The target is 5-carboxymethyl-2-hydroxymuconate isomerase from Shewanella: MPHCTIEYSAPLAEVLSIEALVSAIHRGLSETELFEPQTIKTRALRCDFFQVGEEEGAQFIHLNIAIMPGRSDEQKAMLLERVYDAIALITSTVNSVTLEVVDIKQQHYFKALN

The starting binder is an antibody Fv, with a heavy chain (HC) and a light chain (LC): VH: QVQLQESGPGLVKPSETLSLTCTVSGFLVSYRIWHWVRQAPGKGLEWLGVIGPGDATFYNTPFTSRLTISVDTSKNQFSLKLSSVTAADTAVYYCARVVFRYIQHWGQGTLVTVSS VL: EIVLTQSPDFQSVTPKEKVTITCRASQSVSDNFHWYQQKPDQSPKLLIKHASTLQSGIPSRFSGSGSGTDFTLTINSLEAEDAATYYCQQNHVIPGTFGQGTKLEIK

Modelled complex:
């Protein structure tokens, strides 16, 4: 049931395929075998206004991977490893690539599946 | 219990193509980052190239015209071909799995000698 | 290409001594910097990842420090089994590169 939100600096769309990035991350999440494949939701948000550290023109990608609670620290580390490996080469020129895994508060979450 | 094992001919004639295969066990070859590294006898480690998701490849500059790295998912293998070899290509060749930009697993290495 | 220069190339050391190996990068590699140990006739083994994080199963006498361009591997109380060649590596930019190696021998 993961929700992966990808924030990226807008100029990156001119030098890499955002569609390919979304697909690679989605596949990386699936290959962890932690989730039912049909429940994985991956999307990208373009950031038109941004600053990364002190370097002018520095680009970024940030992944927020929201999952249900109950996974161990080892499982979360494997999740980060697998997802980053899926994008490591296509993001090799991006100044800042960060990923985090966060737990969804289960009592505050609802889903309806067909 | 991830294991990497290099295989191929131990002797290659000059001007021919060196061809090696890395067999991956305990882990799927697909959608991961794989390196080839070599070490000439008595010398240091030399990075050759990488293959990753979508068969994306990058080769170290001296090898761009001679090196090909590929994946065979049906056999769970990735391979290296180095054309036009000379005695300078004699080395132990390692396949390697990379995670978070470091090499977590190294193969056992296989010596390839280039000699007439 | 980023050149990594290790120091020293060779050191003969006495057991229980503190050993320091340095590696300097020709430009910043942030913390995408790693240390490997290679014993004779063996494959390299990861010791330290991301400058300072000890790999699982590696004795705590090994430690790493530094960021950017200047990195250090320390063995706080050398044991005989630590006789090996040590390589630094950056994988911040492609092509990834290795230092030339530092060989440690036991006196």
């Amino acid at each position: 049931m993961p929700h992966c939100t990808i924030e990226y600096s807008a100029p990156l769309a001119e030098v890499l395929s955002i569609e390919a990035l979304v697909s690679a991350i989605h596949r990386g999440l699936s290959e962890t075998e932690l989730f039912e494949p049909q429940t994985i939701k991956t999307r990208a948000l373009r950031c038109d206004f941004f600053q990364v550290g002190e370097e002018e023109g520095a680009q970024f990608i940030h992944l927020n991977i929201a999952i249900m609670p109950g996974r161990s620290d080892e499982q979360k580390a494997m999740l980060l490893e697998r997802v980053y490996d899926a994008i490591a080469l296509i993001t090799s020129t991006v100044n800042s690539v960060t990923l985090e895994v966060v737990d969804i508060k289960q009592q505050h979450y609802f889903k309806a599946l067909n | 219990q991830v294991q990497l094992q290099e295989s191929g001919p131990g002797l290659v004639k000059p001007s021919e193509t060196l061809s090696l295969t890395c067999t991956v066990s305990g882990f799927l070859v697909s959608y991961r980052i794989w390196h080839w590294v070599r070490q000439a006898p008595g010398k240091g480690l030399e990075w050759l190239g990488v293959i990753g998701p979508g068969d994306a490849t990058f080769y170290n500059t001296p090898f761009t015209s001679r090196l090909t790295i590929s994946v065979d998912t049906s056999k769970n293998q990735f391979s290296l071909k180095l054309s036009s070899v000379t005695a300078a290509d004699t080395a132990v060749y390692y396949c390697a799995r990379v995670v978070f930009r470091y090499i977590q697993h190294w193969g056992q290495g296989t010596l390839v000698t280039v000699s007439s | 290409e980023i050149v990594l220069t290790q120091s020293p190339d060779f050191q003969s050391v006495t057991p229980k001594e503190k050993v320091t190996i340095t590696c300097r990068a020709s430009q910043s590699v942030s913390d995408n910097f790693h240390w490997y140990q290679q014993k004779p006739d063996q494959s390299p083994k990861l010791l330290i990842k991301h400058a300072s994080t000890l790999q699982s199963g590696i004795p705590s006498r090994f430690s790493g420090s530094g960021s950017g361009t200047d990195f250090t591997l320390t063995i706080n109380s050398l044991e005989a089994e630590d006789a090996a060649t040590y390589y630094c590596q950056q994988n911040h930019v492609i092509p990834g590169t290795f230092g030339q190696g530092t060989k440690l021998e036991i006196k």

The site lies mainly on a helical stretch of the target from Leu80 to Ile90, together with Glu31 and the loop residue Ser92. It combines charged residues (Glu81, Arg82, Asp85) with largely nonpolar ones (Leu80, Tyr84, Ala86, Ala88, Leu89). Binder residues are marked HC or LC and numbered sequentially along each chain; unmarked residues belong to the target. All structures and outcomes here are computed predictions, not laboratory measurements. Each candidate is made from the best design so far, called the template, and compared with it.

The first candidate changes HC serine 30, which has no steady target contact, to arginine. Predicted affinity decreases. The variant cannot be placed reliably on the target, so contacts offer no explanation.

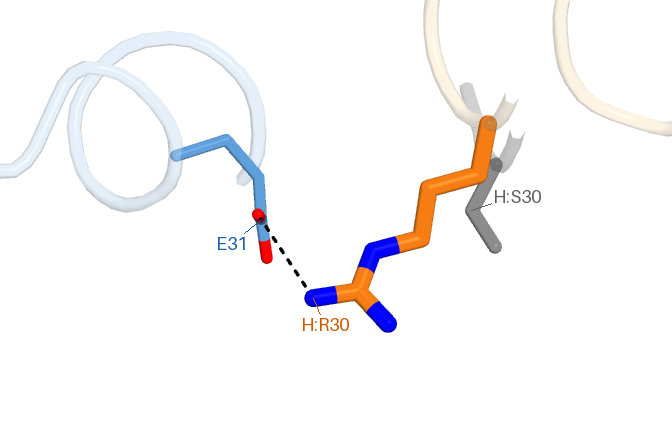
HC serine 30 to arginine near target Glu31, with the old side chain gray, the new one orange and target residues blue. In every panel, a dashed line is a polar contact in that particular model; the text follows the consensus of the predictions, so the two can differ.

The next candidate combines HC valine 50 to phenylalanine, HC arginine 97 to histidine and HC valine 99 to histidine. HC Val50 rests on Leu89, while HC Arg97 forms salt bridges with Glu81 and Asp85, both also touched by HC Val99. The candidate ranks lower, with no dependable binding geometry. Histidine is mostly uncharged and may substitute poorly beside two acids, but the three effects cannot be separated.

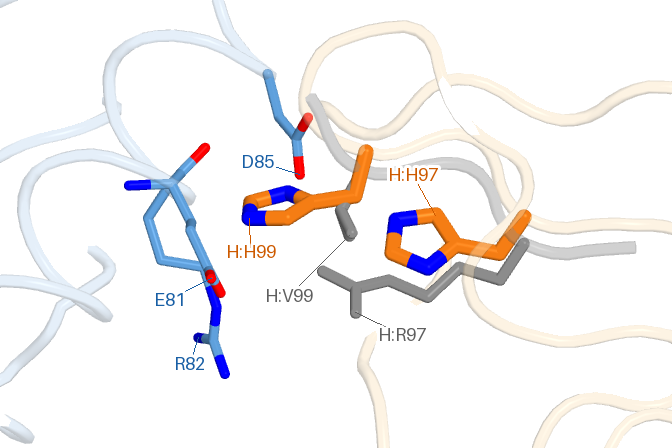
HC valine 99 and HC arginine 97 to histidine, with target Glu81, Arg82 and Asp85.

HC arginine 101 to serine replaces a residue that hydrogen-bonds to Tyr84. This scores below the template. Its placement is uncertain, though serine is plausibly too short to reach the tyrosine.

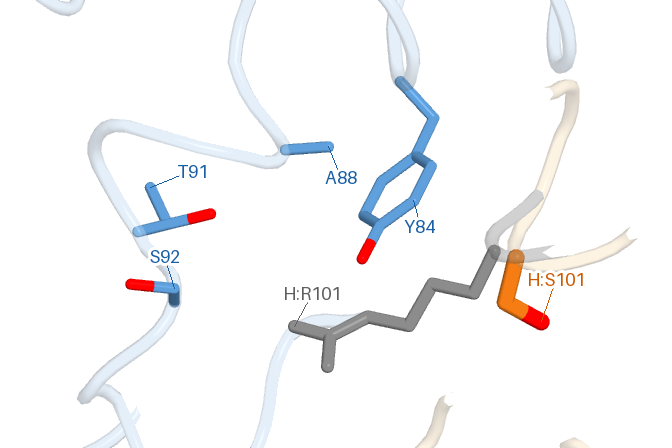
HC arginine 101 to serine, with target Tyr84, Ala88, Thr91 and Ser92.

Now take HC valine 50 to tryptophan alone, at the contact with Leu89. The modelled interaction gets weaker, and no trustworthy complex emerges. The space beside Leu89 may suit a compact side chain better than a double ring.

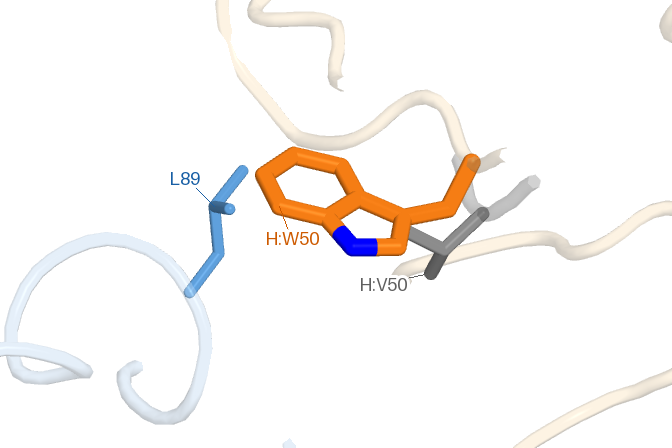
HC valine 50 to tryptophan, with target Leu89.

Another candidate joins HC isoleucine 33 to leucine, HC arginine 97 to leucine and LC isoleucine 94 to valine. HC Ile33 lies against Leu89, HC Arg97 pairs with Glu81 and Asp85, and LC Ile94 grazes Leu89 and Ser92. Predicted affinity decreases, and the new contacts are unresolved. Leucine cannot form salt bridges, which is one possible cause among the three changes.

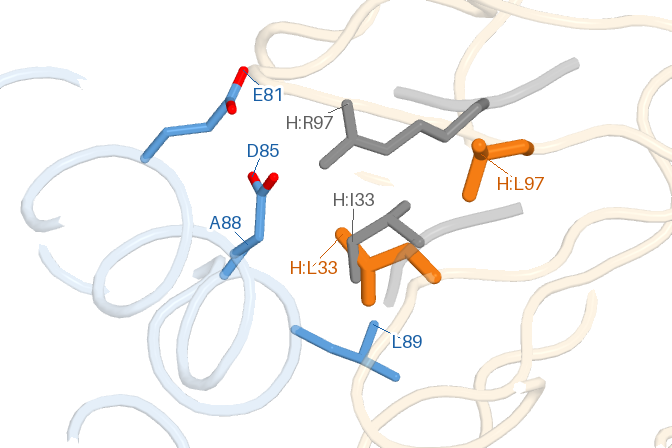
HC isoleucine 33 and HC arginine 97 to leucine, with target Glu81, Asp85, Ala88 and Leu89.

HC isoleucine 33 to leucine appears again, now with HC alanine 56 to isoleucine and HC arginine 101 to lysine. In the template, HC Ile33 contacts Leu89, HC Ala56 only just reaches it, and HC Arg101 hydrogen-bonds to Tyr84. The candidate ranks higher and becomes the template, with all three replacements. HC Leu33 and HC Ile56 both sit against Leu89, and HC Lys101 rests on Tyr84. Fuller burial of Leu89 by the larger HC Ile56 is a reasonable explanation, although no replacement is isolated here.

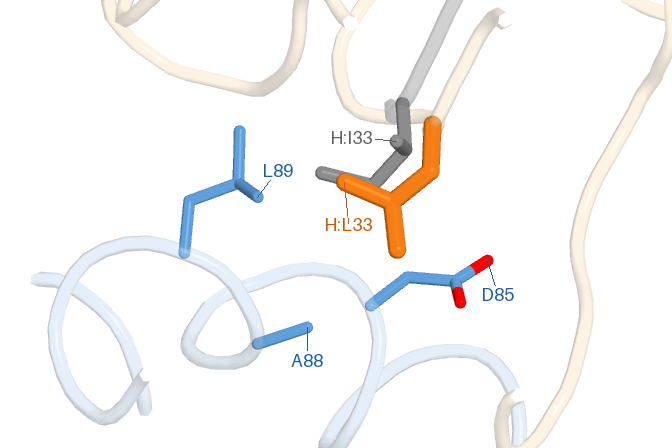
HC isoleucine 33 to leucine, with target Asp85, Ala88 and Leu89.

Next come HC tyrosine 31 to phenylalanine and HC valine 50 to tyrosine. HC Tyr31 leans on Arg27 and Glu31 and hydrogen-bonds to the former; HC Val50 still meets Leu89. The pair scores far below the template and has no reliable placement. Crowding near Leu89, loss of the HC Tyr31 hydroxyl, or both could be responsible.

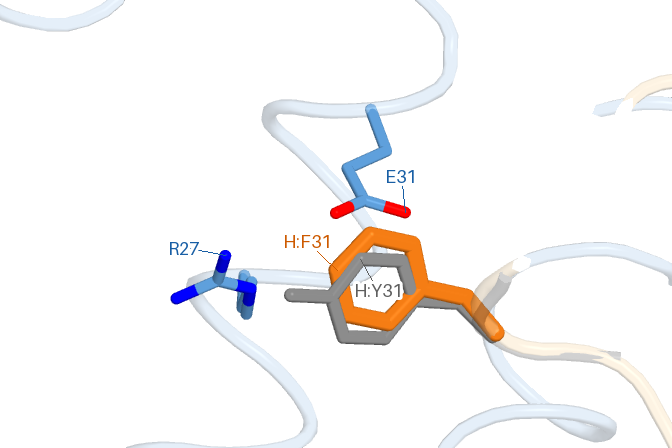
HC tyrosine 31 to phenylalanine, laid onto the template's pose, with target Arg27 and Glu31.

Consider HC leucine 33 to isoleucine, a reversion at the Leu89 contact, together with HC glutamine 104 to alanine, where there is no consistent target contact. Predicted affinity increases, and both replacements are carried forward. HC Ile33 touches Asp85 as well as Leu89, while HC Ala104 stays out of steady contact. The branching of isoleucine might fit the helix better, or the alanine might act indirectly through its loop.

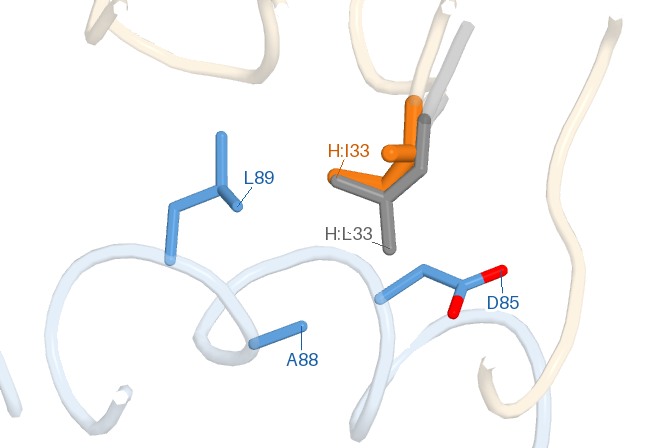
HC leucine 33 to isoleucine, with target Asp85, Ala88 and Leu89.

HC tyrosine 31 to glycine removes the ring that lies against Arg27 and Glu31. The modelled interaction gets stronger, making this the new template. HC Gly31 merely brushes Glu31, Arg82 and Asp85, so direct contacts do not explain the gain. Perhaps less bulk and a freer backbone let the neighbouring residues settle against the helix.

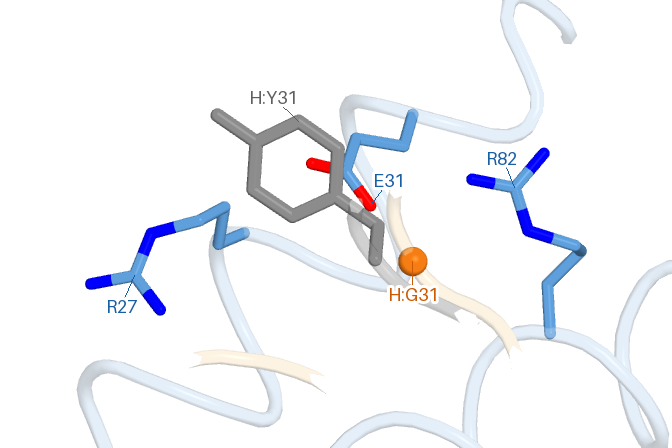
HC tyrosine 31 to glycine, with target Arg27, Glu31 and Arg82.

HC isoleucine 33 to leucine is now tested alone, with the isoleucine touching Asp85, Ala88 and Leu89. Predicted affinity is about unchanged, and the template keeps isoleucine. HC Leu33 contacts Asp85 and Leu89 but not Ala88. Elsewhere, HC Gly31 gains a backbone hydrogen bond to Arg82, and HC Arg32 gains packing and a salt bridge with Asp85, which HC Pro53 no longer touches. These shifts may cancel. The tie also hints that HC Ala104 contributed to the earlier gain, though the template has changed since.

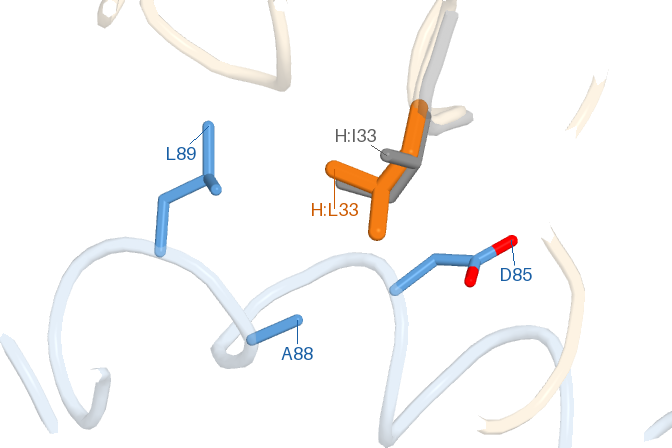
HC isoleucine 33 to leucine, beside target Asp85, Ala88 and Leu89.

HC isoleucine 56 to valine and HC lysine 101 to leucine alter the residues resting on Leu89 and Tyr84, respectively. This candidate ranks lower. Both new side chains keep those partners, and HC Arg97 gains a salt bridge with Asp85, but HC Ile33 loses Leu89. Thinner coverage of Leu89 or removal of the lysine's charge may outweigh the added ion pair.

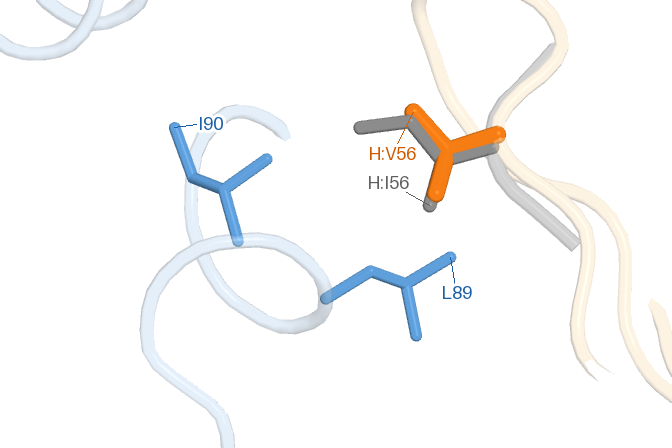
HC isoleucine 56 to valine, with target Leu89 and Ile90.

The following candidate pairs HC valine 50 to glutamine with HC arginine 97 to leucine. The valine contacts Leu89, and the arginine forms a salt bridge with Glu81. Predicted affinity decreases sharply, leaving no credible binding geometry. A polar amide facing a leucine and a hydrocarbon facing an acid are both likely mismatches, and either could dominate.

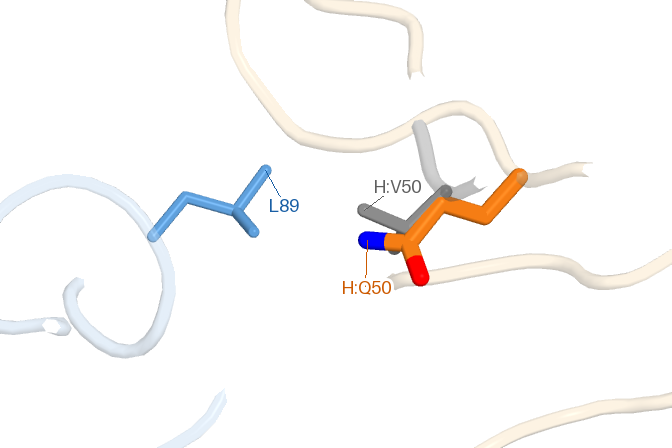
HC valine 50 to glutamine, with target Leu89.

HC proline 53 to leucine comes with HC phenylalanine 100 to tyrosine. The proline sits on Asp85 and Ala86, and the phenylalanine on Leu80, Glu81 and Tyr84. The result ranks far lower. HC Leu53 keeps Ala86 and reaches Ala24 and Arg27 instead of Asp85. HC Tyr100 keeps Glu81 and Tyr84 and hydrogen-bonds to the Glu81 backbone, but loses Leu80. The new contacts apparently fail to repay the lost packing or the lost rigidity of proline.

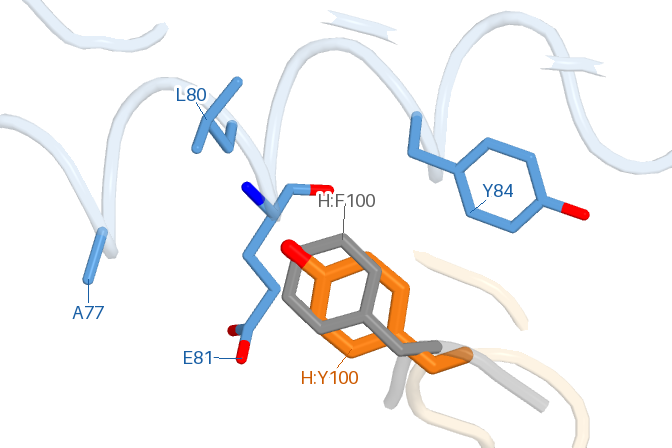
HC phenylalanine 100 to tyrosine, with target Ala77, Leu80, Glu81 and Tyr84.

HC valine 50 to tryptophan returns alongside HC isoleucine 51 to valine. HC Val50 lies against Leu89, which HC Ile51 only skims. The modelled interaction gets much weaker, and the complex is too uncertain to read. Crowding by tryptophan would agree with its earlier result alone, though the second replacement may contribute.

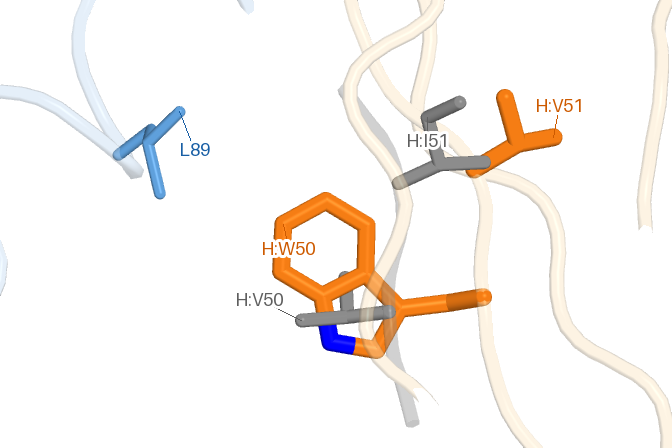
HC valine 50 to tryptophan and HC isoleucine 51 to valine, with target Leu89.

HC phenylalanine 100 to proline exchanges the ring that spans Leu80, Glu81 and Tyr84. It scores far below the template. HC Pro100 retains only Tyr84; HC Ile33 also loses Leu89 and HC Lys101 loses Tyr84, although HC Arg32 gains a salt bridge with Glu81. Proline probably both shrinks the packing surface and reshapes the loop.

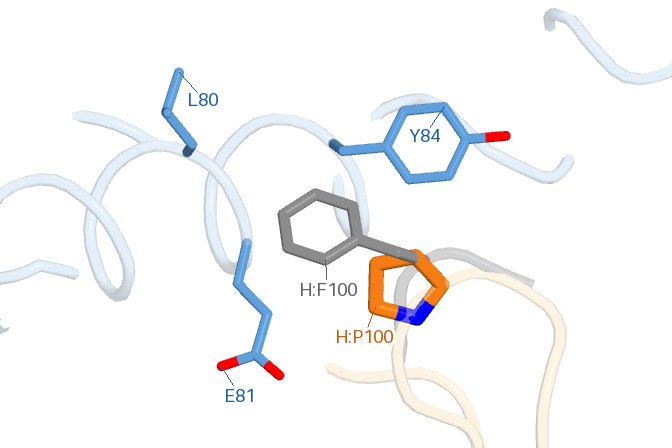
HC phenylalanine 100 to proline, with target Leu80, Glu81 and Tyr84.

The best design overall carries HC tyrosine 31 to glycine, HC alanine 56 to isoleucine, HC arginine 101 to lysine and HC glutamine 104 to alanine. It ranks far higher than the start, and its interface is predicted with moderate confidence.

Its sequence is: VH: QVQLQESGPGLVKPSETLSLTCTVSGFLVSGRIWHWVRQAPGKGLEWLGVIGPGDITFYNTPFTSRLTISVDTSKNQFSLKLSSVTAADTAVYYCARVVFKYIAHWGQGTLVTVSS VL: EIVLTQSPDFQSVTPKEKVTITCRASQSVSDNFHWYQQKPDQSPKLLIKHASTLQSGIPSRFSGSGSGTDFTLTINSLEAEDAATYYCQQNHVIPGTFGQGTKLEIK

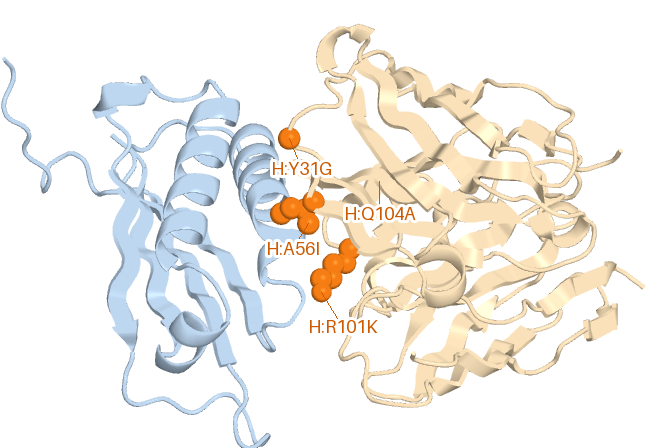
The whole final complex, with the target pale blue, the binder pale orange and side chains that differ from the start as orange spheres.

For this target, the predictions favor a nonpolar cluster around Leu89: isoleucine or leucine at HC 33, compact valine at HC 50, isoleucine at HC 56 and phenylalanine at HC 58. Along the helix, they favor HC Pro53 on Asp85 and Ala86, positively charged HC Arg97 and small HC Val99 at Glu81, and aromatic HC Phe100 across Leu80, Glu81 and Tyr84. A long, basic side chain appears to suit HC 101 beside Tyr84, and glycine is preferred to tyrosine at HC 31. HC Arg32 lies against Arg82 despite their like charges, and alternatives there are untested.

The single replacements argue against arginine at HC 30, tryptophan at HC 50, proline at HC 100 and serine at HC 101. Other large or polar residues at HC 50, loss of HC Arg97, and HC Leu53 with HC Tyr100 are also disfavored, though that evidence comes only from combined replacements.